Side-chain replacements in a minibinder against a DUF3168 protein

The starting design is a 67-residue minibinder with three helices, modelled against a DUF3168 domain-containing protein from Sphingomonadaceae. All structures here are computer predictions, and every outcome is calculated from the predicted interface rather than measured.

Target sequence: MARARHREIRRAALAELKADAPLLAIIPADSIFPQTVPANPAWPLVKTGVLSAVTPVRGACINGAESIFAVHGFTSGVRQGSQLIETAEDHASRIGDAIAVALDGKRLPLEGGGTVRIRWTGAQLLQDAQEAGGYHTVQNFRVRHLS

Starting binder: QRRRIRLSRAFRIALYDFFEALGFDLDIVSPVIEELSRRGFEPDPERNEEALLRLYERLERRRRRRQ

Predicted structure:
Amino acid sequence: MARARHREIRRAALAELKADAPLLAIIPADSIFPQTVPANPAWPLVKTGVLSAVTPVRGACINGAESIFAVHGFTSGVRQGSQLIETAEDHASRIGDAIAVALDGKRLPLEGGGTVRIRWTGAQLLQDAQEAGGYHTVQNFRVRHLS
Amino acid sequence: QRRRIRLSRAFRIALYDFFEALGFDLDIVSPVIEELSRRGFEPDPERNEEALLRLYERLERRRRRRQ
């Protein structure tokens, strides 16, 4: 029987994000979180989102699943002292692009065996309602494992 | 009596998680945040699922009428 394996997929994706040099040039590894973030988290941050929409993948010797997975970035921009040197919109765009490149096309080993294949499927760039000038990037993926 | 509050970063993130888990387009979360800010409280999504869904539906109907 196919299982979603979401815990394993989330952990694999988080580890890959925390090890991606281009992403780490923008966001330190300590600001890349799993589902749960600190109570008053500093921005910018990246977090893994919810895995959902499980569809079985079946065939000859195939008993896997496919899910939807998102990764989020939040920022209020880049400042040097009091001066805004990069807007939140531009910064969120760079974070989003780095997230997409970090995961798109990857085949990651799962703790329980096998691999998950990750494909970028789209993005949103959202203005934050409560953070003056804050922006939120959402990078969407389809994740698939055959066992 | 009633005071507009700034919703915490952790609560706003939890709202995104809540609506994402239900498969909603996340661009509706900003209007929900603004309305909750006006009402002055942060309802725990796990304890207030029905109320949050009714709020979303009301706000979505208002948005469609303006378009």

The binder's first helix lies across the target's strands and adjoining loops. Binder I13 and Y16 meet target F74, binder D17 pairs with target K47, and binder R9 and R12 form salt bridges to the target loop around E131. The second helix rests against target V138, A129 and Q130. Each trial makes replacements in the baseline, the best binder so far.

Q: In trial 1, what does L7I/D25A/L26R do?

A: It scores level with the baseline, which is kept. In the binder's opening loop, I7 retains the backbone hydrogen bond to target Q130 and adds packing. Loop residue A25 loses aspartate's hydrogen bond to target Q124, but R26 in the second helix bonds to target Q124 and N140 while still lying against V138. The gains and losses may cancel.

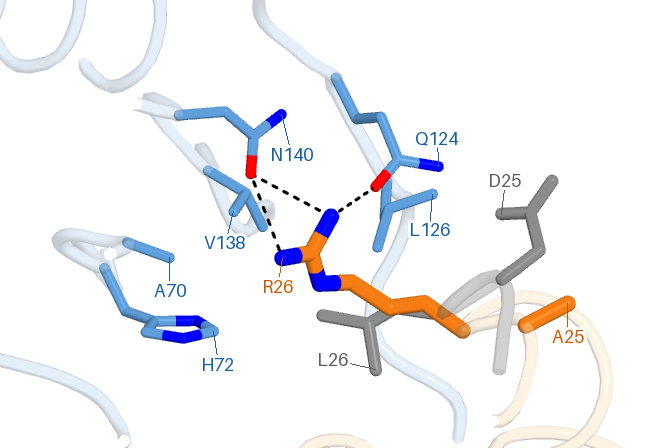
L26R and D25A near target Q124, V138 and N140, with old side chains gray, new ones orange and target residues blue. The close-ups each come from a single predicted structure, whose polar contacts are dashed; the text goes by what most predictions agree on, which may be fewer bonds.

Q: How does D17N/E20P/D25T fare in trial 2?

A: The calculation strongly disfavors it and finds no reliable placement for the binder. Asparagine lacks the charge that pairs D17 with target K47. Proline cannot make E20's hydrogen bonds to target H72 and the V50 backbone, and may distort the first helix. The bond from D25 to target Q124 is also at risk, so the blame cannot be divided.

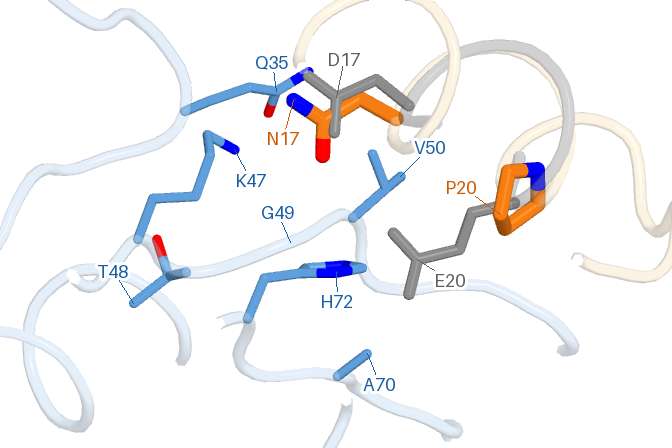
D17N and E20P beside target K47, V50 and H72.

Q: Trial 3 makes the single replacement R12L. What follows?

A: The variant underperforms in silico, and its position on the target becomes uncertain. In the baseline, R12 extends from the first helix to form salt bridges with target D128 and E131 and to pack against Q130. Leucine is shorter and uncharged, which probably leaves this acidic patch without a suitable partner.

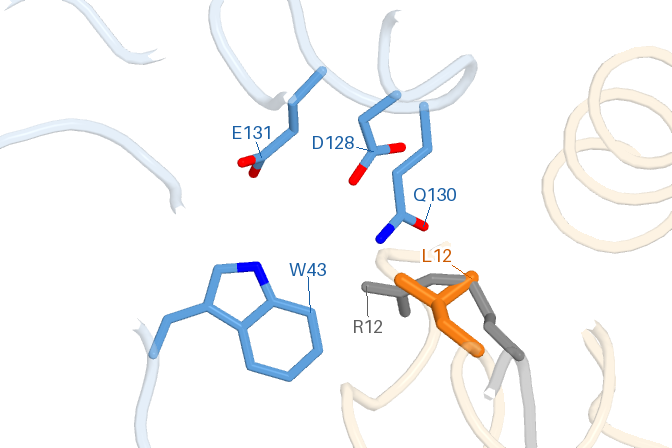
R12L with target D128, Q130 and E131.

Q: What comes of I5V/I13L/Y16R in trial 4?

A: By the model, it is far less likely to bind, and no dependable arrangement emerges. Loop residue I5 only grazes target Q130, whereas I13 packs against target V37, K47 and F74, and Y16 against target F74 and H136. Disturbing that first-helix packing is a plausible cause, though this trial isolates no replacement.

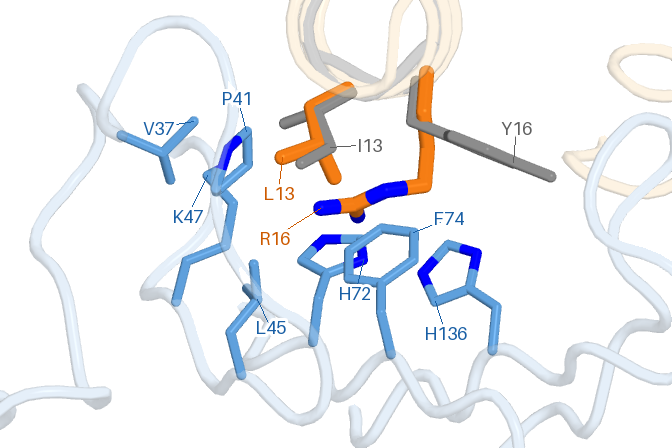
I13L and Y16R, laid onto the earlier design's pose, near target V37, K47, F74 and H136.

Q: Where does R9Y/Y16L/L26Y land in trial 5?

A: It scores far below the baseline, without a trustworthy docked structure. Tyrosine cannot reproduce R9's salt bridge to target E131, leucine removes the binder's aromatic ring beside target F74 and H136, and Y26 adds bulk where leucine meets target V138. Any of these could contribute.

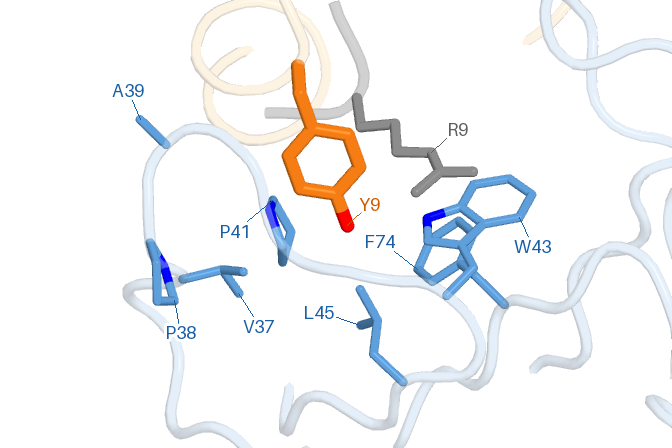
R9Y beside target P41 and W43.

Q: Does D27E change anything in trial 6?

A: The calculation has no real preference, so the baseline stands. D27, in the second helix, skims target Q124 and L126. Glutamate carries the same charge on a longer side chain and packs against target L126, but that contact apparently adds little.

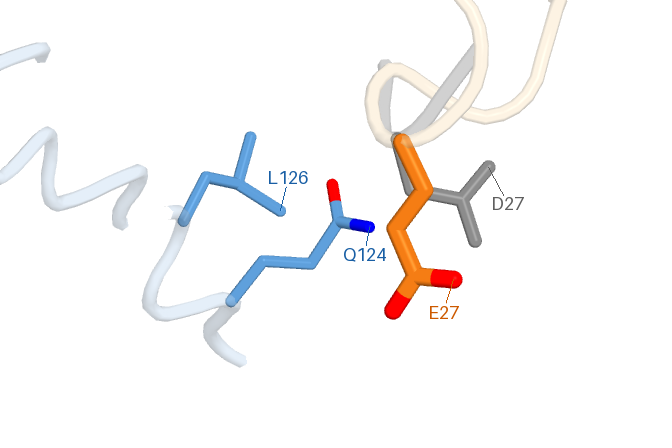
D27E next to target Q124 and L126.

Q: What is the effect of R6K/D27S/A51E in trial 7?

A: It performs about equally in silico and is not carried forward. Loop residue R6 forms a salt bridge with target E131, while K6 only brushes that target loop. Position 27 stays at the edge of the interface, and position 51, in the third helix, has no lasting contact either way. This particular salt bridge seems dispensable.

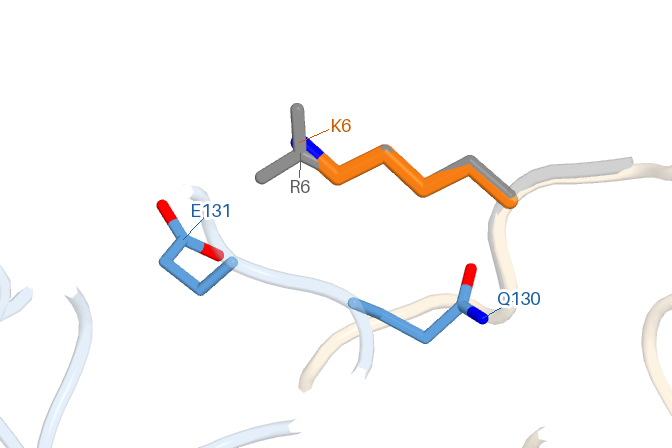
R6K near target Q130 and E131.

Q: How does I13L do on its own, in trial 8?

A: It scores below the baseline. Leucine meets the same target residues as isoleucine, V37, K47 and F74, and binder D17 even gains packing against target Q35. The contacts do not explain the decline, though isoleucine's branching close to the backbone may fit this surface better.

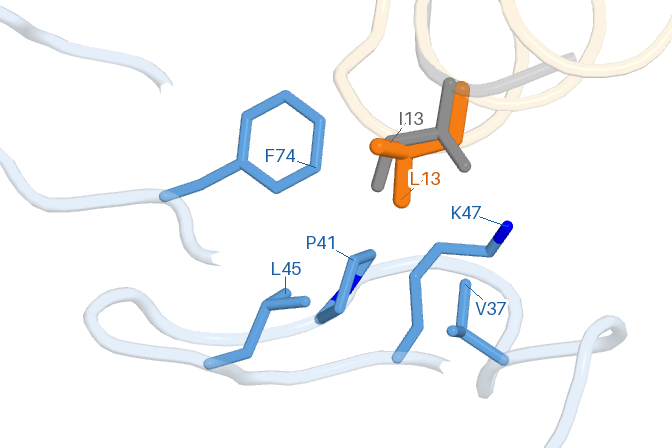
I13L among target V37, K47 and F74.

Q: Trial 9 introduces I33E. How does it compare?

A: It is heavily disfavored by the calculation, which can no longer place the binder with confidence. I33, in the second helix, lies against target A129 and Q130. Glutamate trades that nonpolar surface for a negative charge, which the neighboring target D128 and E131 may repel.

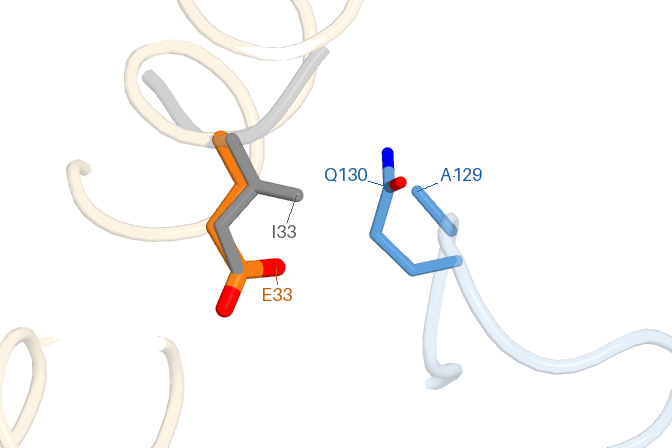
I33E beside target A129 and Q130.

Q: What happens with D27S/F41R/A51E in trial 10?

A: By the model, it is about as likely to bind as the baseline, which remains the starting design. Serine, like aspartate, makes only glancing contact with target Q124 and L126. Binder positions 41, in a loop, and 51 have no stable target partner before or after, consistent with the unchanged result.

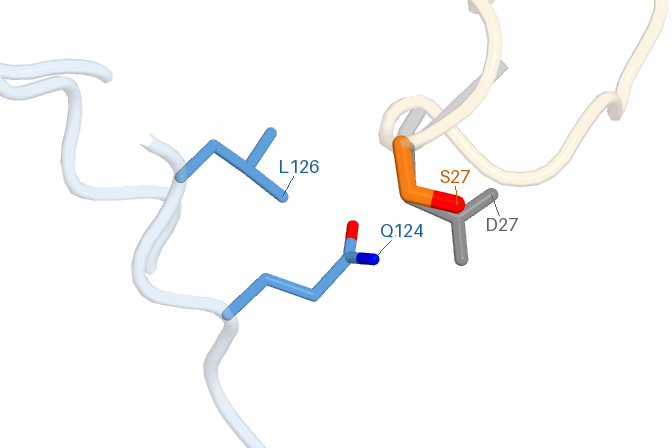
D27S near target Q124 and L126.

Q: What does D27S/S30P/R39Q bring in trial 11?

A: It outperforms the starting design in silico and becomes the baseline. All three replacements lie in the second helix, and the contacts offer no explanation. Position 27 still skims target Q124 and L126, position 30 still skims target Q127 and A129, and position 39 remains unengaged. Proline might adjust the helix's shape, but no replacement can be credited alone.

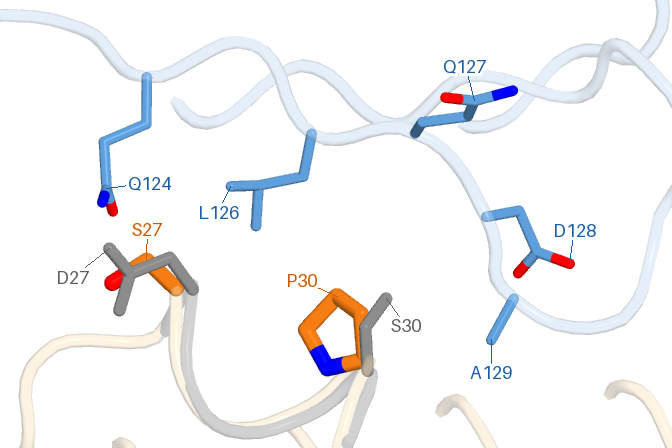
S30P and D27S with target Q124, L126, Q127 and A129.

Q: How does F24K fare in trial 12?

A: The calculation strongly favors it, and it joins the baseline. Neither phenylalanine nor lysine holds a steady target contact from this loop between the first two helices, so direct contacts cannot account for the gain. Exchanging a hydrophobic ring for a flexible, positive side chain may affect the binder's own conformation or overall charge.

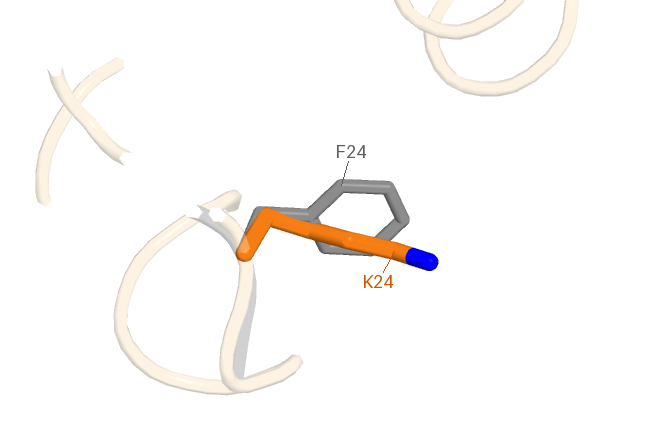
F24K, with no target residue near enough to be drawn.

Q: What does Y16N do in trial 13?

A: It scores far below the baseline. Y16 now packs against target L126 as well as F74 and H136, whereas asparagine hardly reaches F74 and H136. A small polar side chain probably leaves this patch of the target's strands poorly covered.

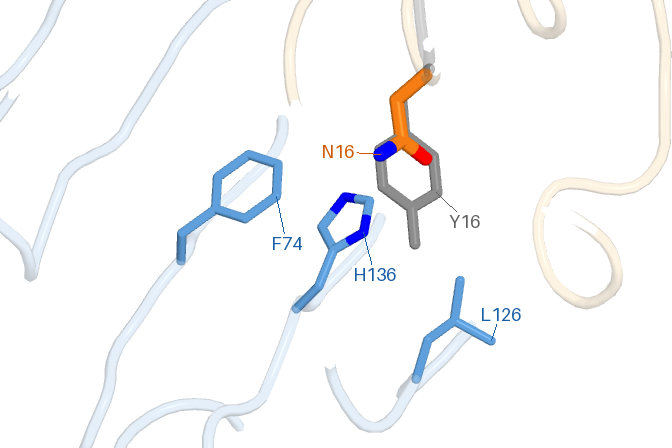
Y16N facing target F74, L126 and H136.

Q: And what does Y16R do in trial 14?

A: It also underperforms badly in silico. Arginine packs against target F74 and H136, adding a hydrogen bond to H136 and a salt bridge to D128, but it loses the packing against target L126. The new polar contacts apparently cannot substitute for tyrosine's broad aromatic face.

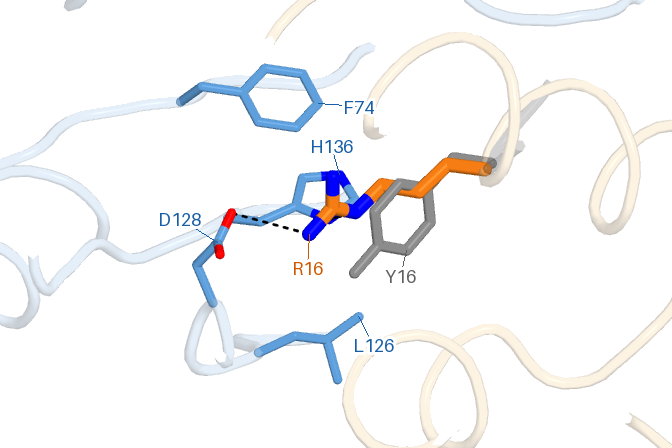
Y16R with target F74, L126, D128 and H136.

Q: Trial 15 combines R6F/R9A/E34K. What is the result?

A: The model makes it much less likely to bind. F6 packs against target Q130 but loses arginine's hydrogen bond to that residue's backbone. A9 still touches target P41, yet gives up the hydrogen bond to its backbone, the packing against target W43 and the salt bridge to target E131. In the second helix, K34 stays against target A129 but drops the hydrogen bond to Q130. Position 9 loses the most, although its share of the effect is not isolated.

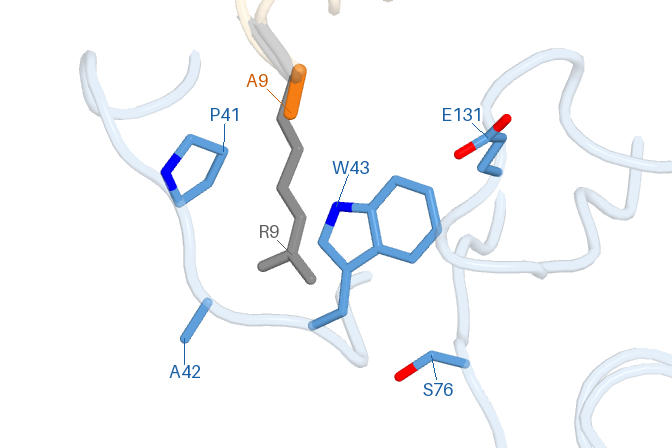
R9A near target P41, W43 and E131.

Q: Where does R4P/F41R/R62A land in trial 16?

A: It scores above the baseline and takes its place. Loop positions 4 and 41 and third-helix position 62 have no persistent target contact before or after. Elsewhere, binder R12 gains packing against target W43 and D128. The benefit may therefore be indirect, and it cannot be assigned to one replacement.

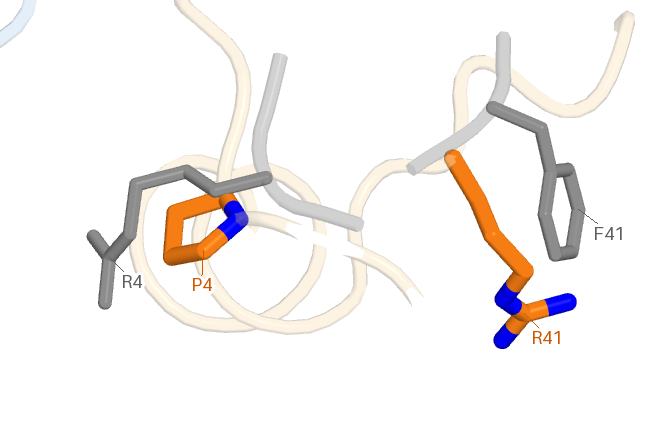
R4P and F41R, with no target residue close enough to show.

Q: What comes of R12N/E34Q/S37D in trial 17?

A: It is sharply disfavored by the calculation. N12 hydrogen bonds to target Q130 but loses arginine's packing and its salt bridges to target D128 and E131. In the second helix, Q34 and D37 both forfeit hydrogen bonds to target Q130. Binder I33 gains contact with target A129, while binder Y16 loses target L126. The result fits the importance of R12 seen in trial 3, though the other replacements may contribute.

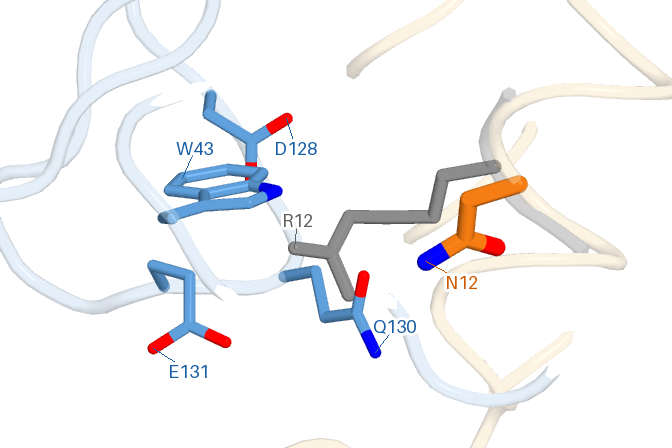
R12N beside target W43, D128, Q130 and E131.

The best design overall comes from trial 16 and carries R4P/F24K/D27S/S30P/R39Q/F41R/R62A. It far outperforms the starting design in silico, and its interface is predicted with confidence.

Final binder: QRRPIRLSRAFRIALYDFFEALGKDLSIVPPVIEELSRQGREPDPERNEEALLRLYERLERARRRRQ

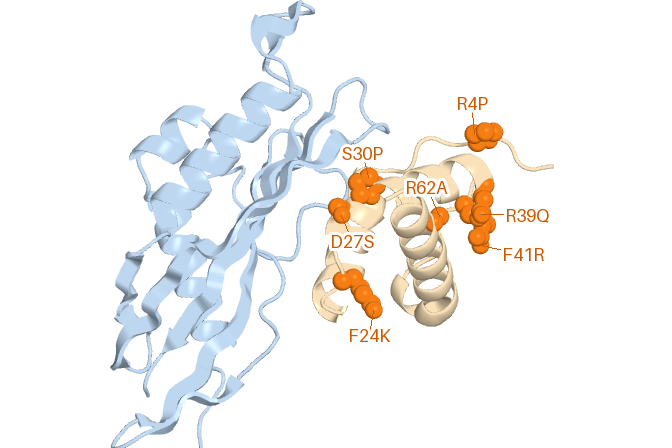
The final complex, with the target pale blue, the binder pale orange and side chains that differ from the start as orange spheres.

Against this target, the predictions favor a first helix that combines close packing with matched charges. Binder position 13 prefers isoleucine even to leucine against target V37, K47 and F74, and position 16 prefers tyrosine's ring over target F74, L126 and H136. Position 12 calls for arginine's reach and positive charge beside target D128 and E131. Binder R9 against target P41, W43 and E131, binder D17 against target K47, and binder E20 against target V50 and H72 also look worth keeping, though they are changed only in combinations.

In the second helix, the predictions favor nonpolar I33 against target Q130, with binder E34 and S37 supplying hydrogen bonds to the same residue. They disfavor an acid at position 33, a shorter neutral side chain at 12, and asparagine or arginine at 16. Binder positions 6, 7 and 25 to 27 tolerate some variation. The computed gains come from positions with little or no target contact, most clearly lysine at 24, so the predictions favor preserving the central contacts while varying the residues around and behind them.